User: A phenylalanine on a target helix meets both CDR1 and CDR3 of this nanobody. The target is an S-layer homology domain-containing protein from Solibacillus sp.

Target sequence: MQRANVIHGSDGYFNPEGTLTRGQFAKILSLTMGIEAKGSATFQDVKSDYWAAGYISALADCNIVGGDRGNYKPNAPVTRAQFVAMLKRALHQ

Starting nanobody: QVQLVESGGGLVQAGGSLRLSCAASESTFTIYIVGWFRQAPGPEREFVATILWSDGRTYYRNSVKGRFTISRDNAKNTVYLQMNNMKPEDTAVYYCAAIVMLLSDPDVPKMYWGQGTQVTVSS

Modelled complex:
């Protein structure tokens, strides 16, 4: 079942073990840190109409997140290492 | 594995107040971030407020600043949303969501959602 409201990507029903994706975390982290979802950084695998694109770009402009070879992998599970690094960087803004 | 249970919804007159609760099940986990989101009839669930568990830092959508307060009770693994001076546009199903790490699966952070509680503001 596709939800019109993006409970932020596939996170409602398509997140079978509660796994947090990199896109979901980008949105939550940006909102929690008060970072406006207006950024200029782009990634090959993040289309401009992707629901988390603005949050990802804003965090990238702040050097909180990054990609690998131009890809962000917004639907991939966030790893513990990525989670801790992103949170630590956000707290030091 | 983590169950979030929202409560406190209901019918309130414009200008009134409600307090929502979101209780996490007793489980072996560490909470990092909890947020409230809401969905009115329509396509999107919108952000309302978040709290960072470690230091209590909070952030609110602009339309609720000064009216809503998110807070926590660490001992009860519970988050609250105090909603004051409510307006008809606050009518929605309110959901809590939490980002945690489970002791049983510490390498993969998890995000859980509650089932929602209806809030209706009458004029």
């Amino acid at each position: 079942m596709q939800r019109a409201n993006v409970i932020h990507g596939s996170d409602g029903y398509f997140n079978p073990e509660g796994t947090l994706t990199r896109g979901q975390f980008a949105k939550i982290l940006s909102l929690t840190m008060g970072i406006e979802a207006k950024g200029s950084a782009t990634f090959q695998d993040v289309k401009s109409d992707y629901w988390a694109a603005g949050y990802i770009s804003a965090l990238a402009d702040c050097n909180i997140v990054g990609g690998d070879r131009g890809n962000y992998k917004p639907n991939a599970p966030v790893t513990r290492a990525q989670f801790v690094a992103m949170l630590k960087r956000a707290l030091h803004q | 594995q983590v169950q979030l249970v929202e409560s406190g919804g209901g019918l309130v007159q414009a200008g009134g107040s409600l307090r929502l609760s979101c209780a996490a099940s007793e489980s072996t986990f560490t909470i990092y971030i909890v947020g409230w989101f809401r969905q009115a009839p329509g396509p999107e669930r919108e952000f309302v407020a978040t709290i960072l568990w470690s230091d209590g830092r909070t952030y609110y959508r602009n339309s609720v600043k000064g009216r809503f307060t998110i807070s926590r009770d660490n001992a009860k693994n519970t988050v609250y949303l105090q909603m004051n001076n409510m307006k008809p546009e606050d009518t929605a199903v309110y959901y809590c969501a939490a980002i945690v790490m489970l002791l049983s699966d510490p390498d993969v952070p998890k995000m859980y959602w509650g089932q929602g509680t209806q809030v209706t503001v009458s004029s």

What surrounds that residue?

Reply: It is Phe83, in a nonpolar patch with the target's Leu20, Phe25 and Ile28. Nearby, CDR3 forms backbone hydrogen bonds with target Gly18, Leu20 and Arg80. Numbering is sequential along each chain, without an antibody scheme. All structures and binding effects here are model predictions, not experimental findings.

User: The first round is L52P. The binder's Leu52, in CDR2, grazes target Thr32, Met33, Leu87 and Leu91. Does this swap strengthen, weaken or preserve binding?

Reply: Weakens it greatly, by this estimate, leaving no reliable pose. Proline restricts the backbone and may distort CDR2.

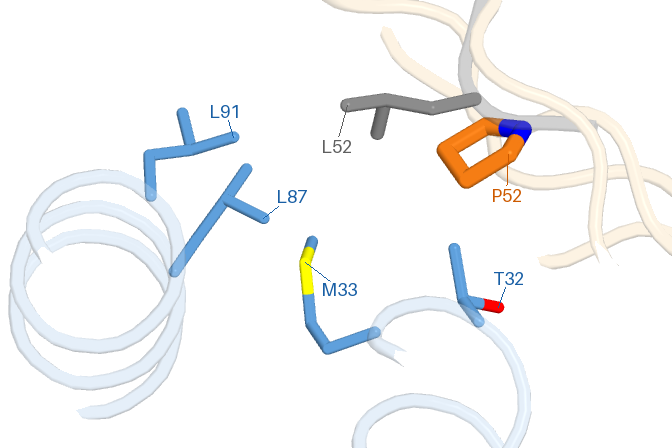
L52P laid onto the earlier pose, with the old side chain gray, the new one orange, and target Thr32, Met33, Leu87 and Leu91 blue. Throughout, dashed lines are the polar contacts of just the one model drawn; the text goes by what most predictions agree on, which may be fewer bonds.

User: Take Y59D with M111Y. In CDR2, Tyr59 rests on target Leu31, Thr32 and Gly34. In CDR3, Met111 bonds to Gly18 backbone to backbone and touches Leu20 and Ile28. Does the variant hold on as well?

Reply: No, it is predicted to hold far less well, and cannot be placed confidently. Lost packing at 59 or crowding at 111 could be responsible.

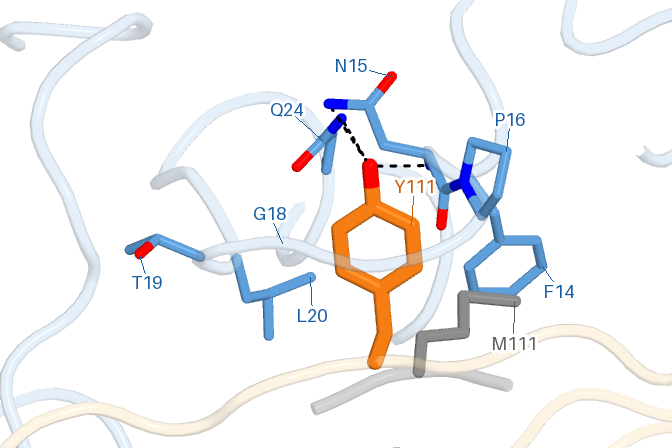
M111Y near target Gly18, Leu20 and Gln24.

User: Pro109 in CDR3 bonds to the backbone of target Leu20 and contacts Val78, Thr79 and Phe83. Tell me plainly whether P109D helps or harms.

Reply: It harms predicted binding badly, and no dependable pose emerges. Burying a charge in this nonpolar spot is probably costly.

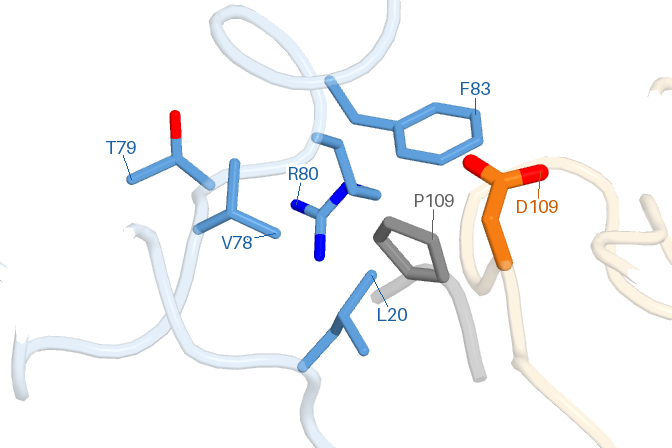
P109D among target Leu20, Val78 and Phe83.

User: Is the interaction likely to be reinforced by L52Y with R57K? Like Leu52, Arg57 in CDR2 only brushes target Thr32, Met33 and Leu91.

Reply: No, it is predicted to be severely undermined. The pose moves, with Tyr52 contacting target Leu29, Leu87 and Leu91 and hydrogen-bonding to Thr32, while Lys57 bonds to Leu91's backbone. These added contacts don't explain the loss.

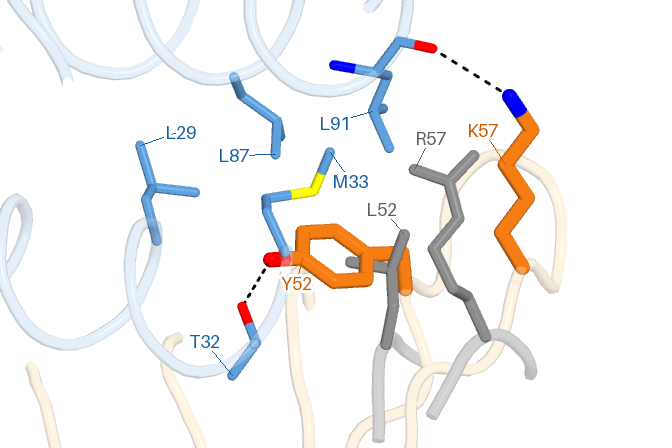
L52Y and R57K near target Leu29, Thr32, Leu87 and Leu91.

User: Ile33 in CDR1 leans on target Ile28. Would I33T, paired with R57K, mature affinity?

Reply: No, predicted affinity erodes. In a shifted pose, Thr33 only skims target Phe83 and Leu87, and Lys57 has no lasting partner. Despite gains elsewhere, binder Ile99 loses Ile28, and Met101 loses Arg80 and Phe83. Poorer nonpolar packing may be the cause, though neither swap is isolated.

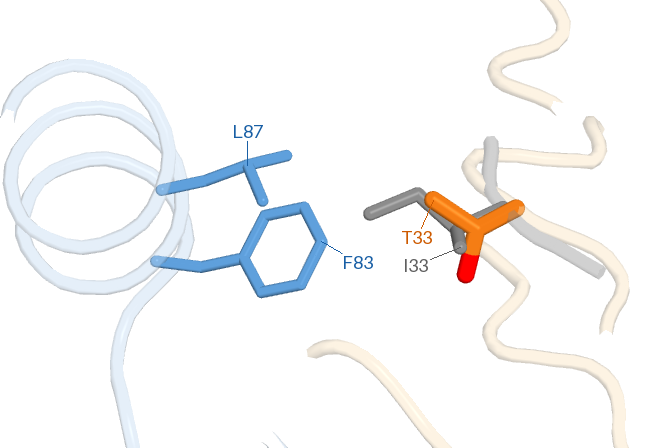
I33T near target Phe83 and Leu87, with the old binder laid onto the new pose.

User: How does P109E, replacing the proline against target Val78 and Phe83, compare with the running best?

Reply: It falls far short in predicted affinity, with no credible pose. As with aspartate, the charge seems unwelcome.

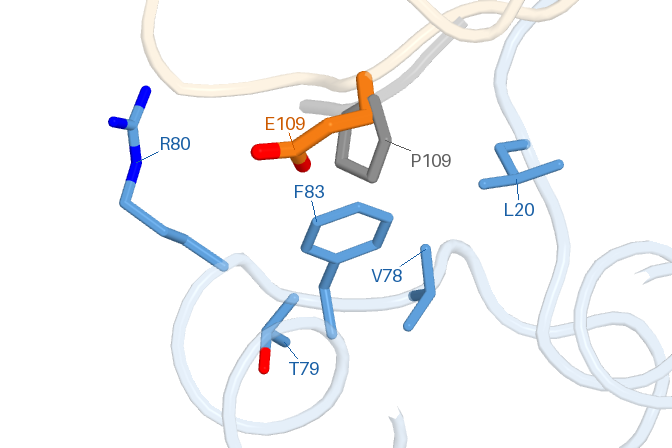
P109E among target Leu20, Val78 and Phe83.

User: What is your estimate for I33P, at the residue touching target Ile28?

Reply: Binding weakens sharply, by this estimate, and the pose is unresolved. Proline may bend CDR1 as well as removing isoleucine's packing.

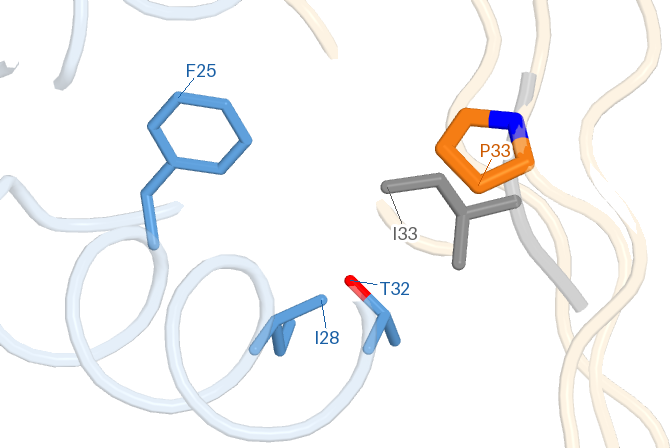
I33P near target Phe25, Ile28 and Thr32.

User: I33S replaces that isoleucine alongside D107E. Asp107 in CDR3 pairs its backbone with that of target Arg80. Does the grip last?

Reply: No, the modelled grip is far poorer, with no trustworthy pose. Glutamate could in principle keep a backbone bond, so losing Ile33 is the likelier cause, though unproven.

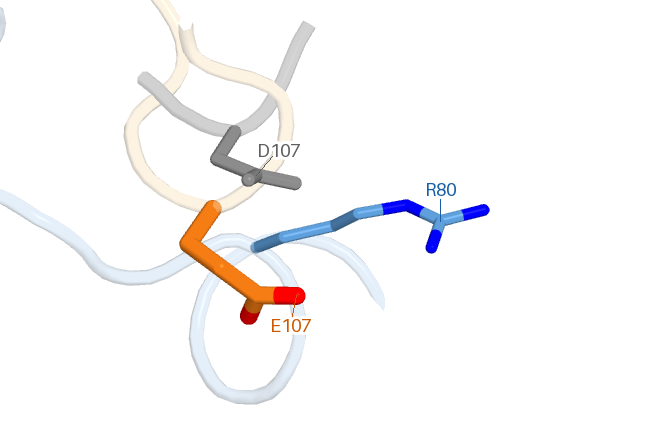
D107E beside target Arg80.

User: Tyr32 in CDR1 lies against target Phe83. Does Y32L help or harm?

Reply: It helps in the prediction and becomes the running best. Leu32 keeps Phe83 as the pose adjusts. Binder Ile33 gains Phe83 and Phe47 gains target Thr32, while Ile99 loses Ile28 and Met101 loses Phe83. The smaller side chain may let CDR1 settle closer.

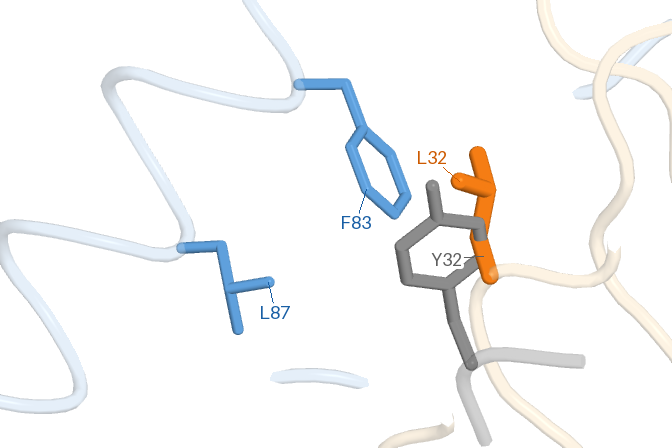
Y32L near target Phe83 and Leu87.

User: In CDR3, Met101 touches target Arg80 and Lys110 touches Gly18. Do M101I and K110Y reinforce the interaction?

Reply: Yes, it is predicted to be reinforced, and both carry forward. Ile101 retains Arg80, while Tyr110 covers Gly18 and Thr19. Binder Tyr112 reaches Glu17, and Pro109 trades Thr79 and Arg80 for packing against Leu20. Broader coverage of the target loop may help, but the credit cannot be divided.

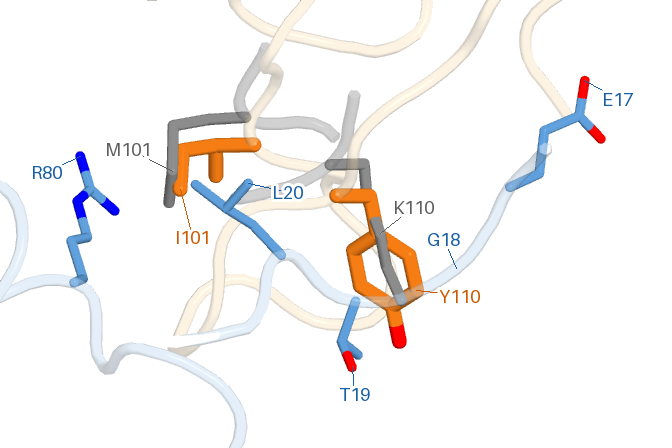
K110Y and M101I with target Gly18, Thr19 and Arg80.

User: Leu32 sits on target Phe83, and Val108 in CDR3 lightly touches Thr19 and the stretch from Pro77 to Arg80. Would L32F with V108E mature affinity?

Reply: No, computed affinity erodes steeply. The pose shifts, Phe32 stays on Phe83, and Glu108 meets Thr19 and Pro77. The restored ring or a charge without a partner could be at fault.

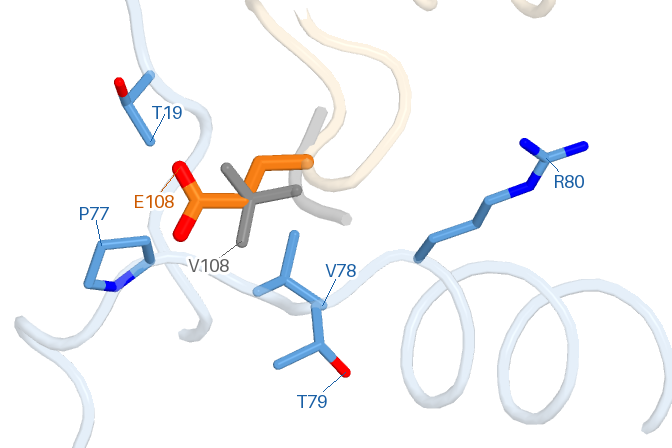
V108E near target Thr19 and Pro77.

User: Tyr59 now contacts target Thr32 and Met33, and Met111 still meets Gly18, Leu20 and Ile28. How does Y59H with M111Y compare with the running best?

Reply: It is predicted to fall far short, without a convincing pose. M111Y features in both such pairings, suggesting its ring is too bulky, but it never appears alone.

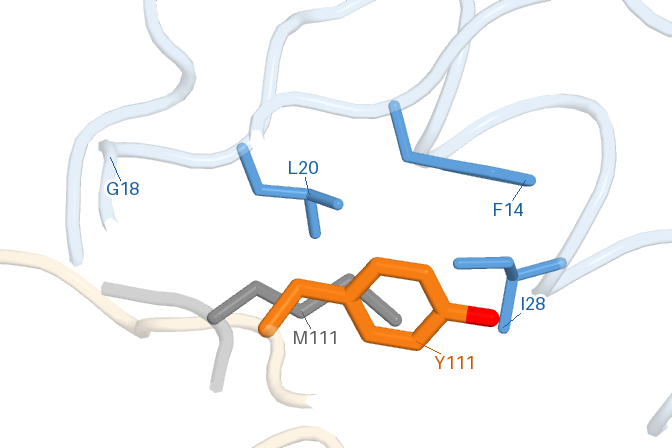
M111Y near target Phe14, Gly18, Leu20 and Ile28.

User: Pro109 now nestles against target Leu20, Val78 and Phe83. What does P109Y do to binding?

Reply: Weakens it greatly, by this estimate. Tyr109 keeps Leu20 and Phe83 but exchanges Val78 for Arg80. The pose moves and binder Ile101 loses Arg80, suggesting the ring is too large.

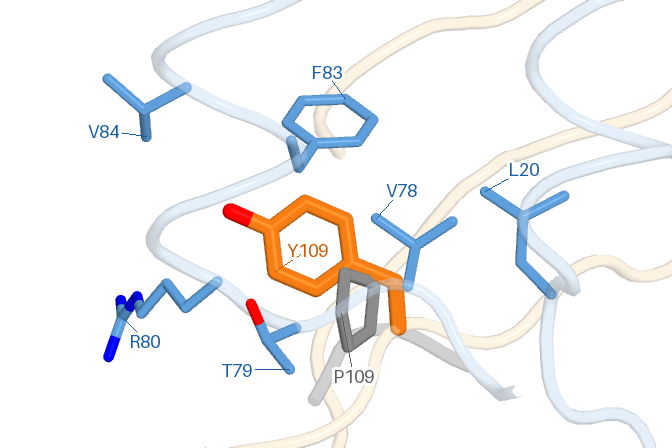
P109Y among target Leu20, Arg80 and Phe83.

User: P109V replaces the same proline, and M111L the methionine on target Leu20 and Ile28. Does this variant hold on as well?

Reply: Yes, and even better in the model, so both swaps join the running best. Val109 keeps proline's contacts and adds a backbone bond to Val78, plausibly because valine has the amide hydrogen proline lacks. Leu111 keeps Gly18 and Leu20 but loses Ile28, and binder Leu52 gains Leu87. Either swap may contribute.

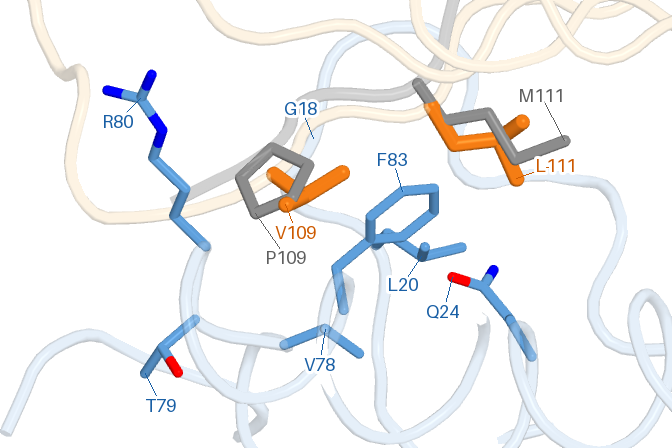
P109V and M111L with target Gly18, Leu20, Val78 and Phe83.

User: Leu32 touches target Phe83, and Ile101 touches Arg80. Does L32F with I101F help or harm?

Reply: It does heavy harm to predicted binding. Both rings contact Phe83, and Phe101 keeps Arg80, while binder Leu52 loses Leu87. Crowding around Phe83 is possible, and L32F again accompanies a large loss.

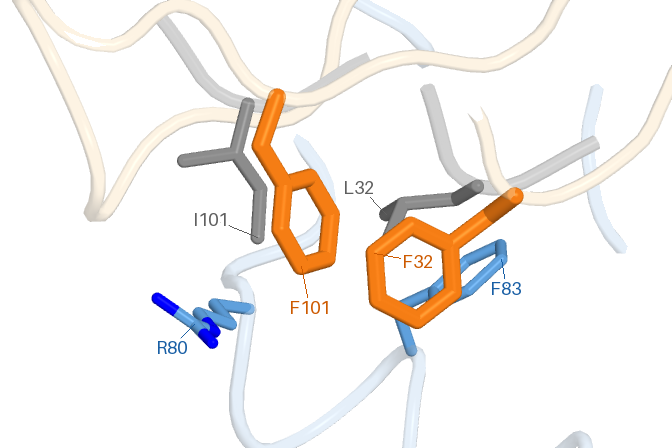
I101F and L32F beside target Arg80 and Phe83.

User: Leu111 bonds to target Gly18 and rests on Leu20. Would L111Q reinforce the interaction?

Reply: No, the model has it undermined. Gln111 keeps both contacts and adds a hydrogen bond to target Gln24, but binder Ile99 loses Phe25 and Leu52 loses Leu87. The bond probably fails to repay burying a polar group.

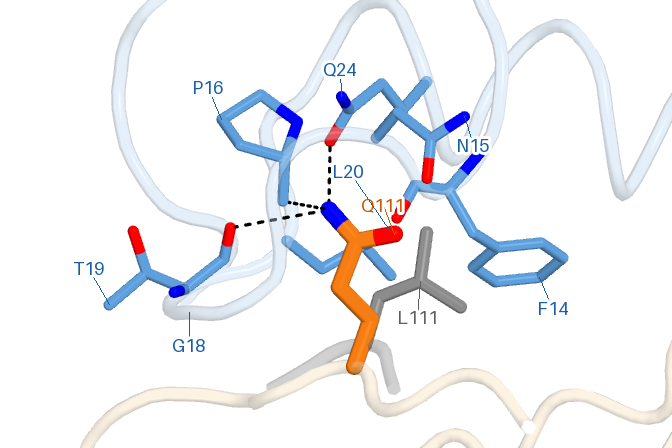
L111Q near target Gly18, Leu20 and Gln24.

User: Tyr59 lies on target Thr32 and Met33, and Val109 on Leu20, Val78 and Phe83. Would Y59P with V109T mature affinity?

Reply: No, predicted affinity stays about flat, and the running best stands. Pro59 keeps only Thr32, and Leu52 loses Leu87. Thr109 retains both backbone bonds and swaps packing on Val78 for a hydrogen bond to its backbone. Its valine-like shape probably suits the space.

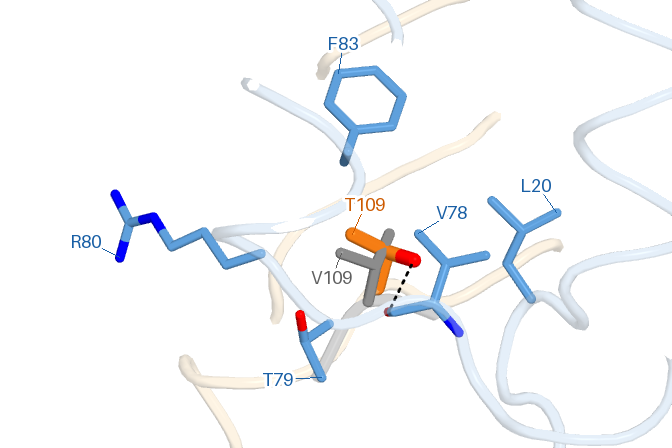
V109T among target Leu20, Val78 and Phe83.

User: Which design is best overall?

Reply: The one carrying Y32L, M101I, P109V, K110Y and M111L. It is predicted to bind far better than the start, with a confidently modelled interface.

Final sequence: QVQLVESGGGLVQAGGSLRLSCAASESTFTILIVGWFRQAPGPEREFVATILWSDGRTYYRNSVKGRFTISRDNAKNTVYLQMNNMKPEDTAVYYCAAIVILLSDPDVVYLYWGQGTQVTVSS

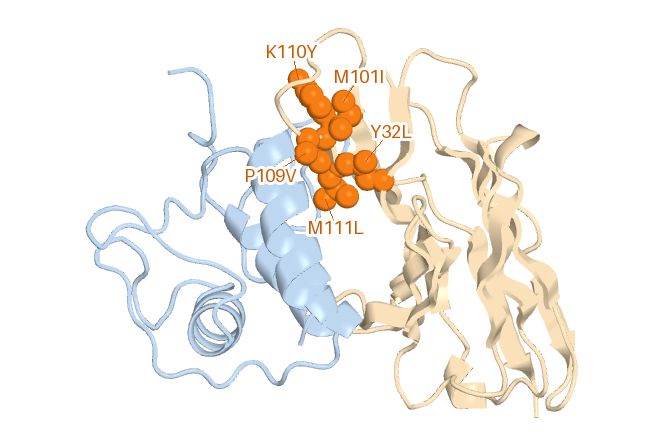
The final complex, with the target pale blue, the binder pale orange and the changed side chains as orange spheres.

User: What does this target want from a binder?

Reply: The predictions favor compact, nonpolar side chains around target Phe83 and Leu20, supplied by binder Leu32, Ile33, Ile99, Val109 and Leu111. CDR3 positions 107, 109 and 111 anchor it through backbone bonds to target Arg80, Val78, Leu20 and Gly18. Ile101 on Arg80 and Tyr110 over Gly18 and Thr19 are favored as a pair, while Leu52 is best kept against Leu87 and Leu91. Position 109 appears to accept threonine, and 59 may not need its ring.

The predictions disfavor acids or tyrosine at 109, proline at 33 or 52, and glutamine at 111. On evidence from paired swaps, they also discourage small polar residues at 33, phenylalanine at 32 or 101, and tyrosine at 52 or 111.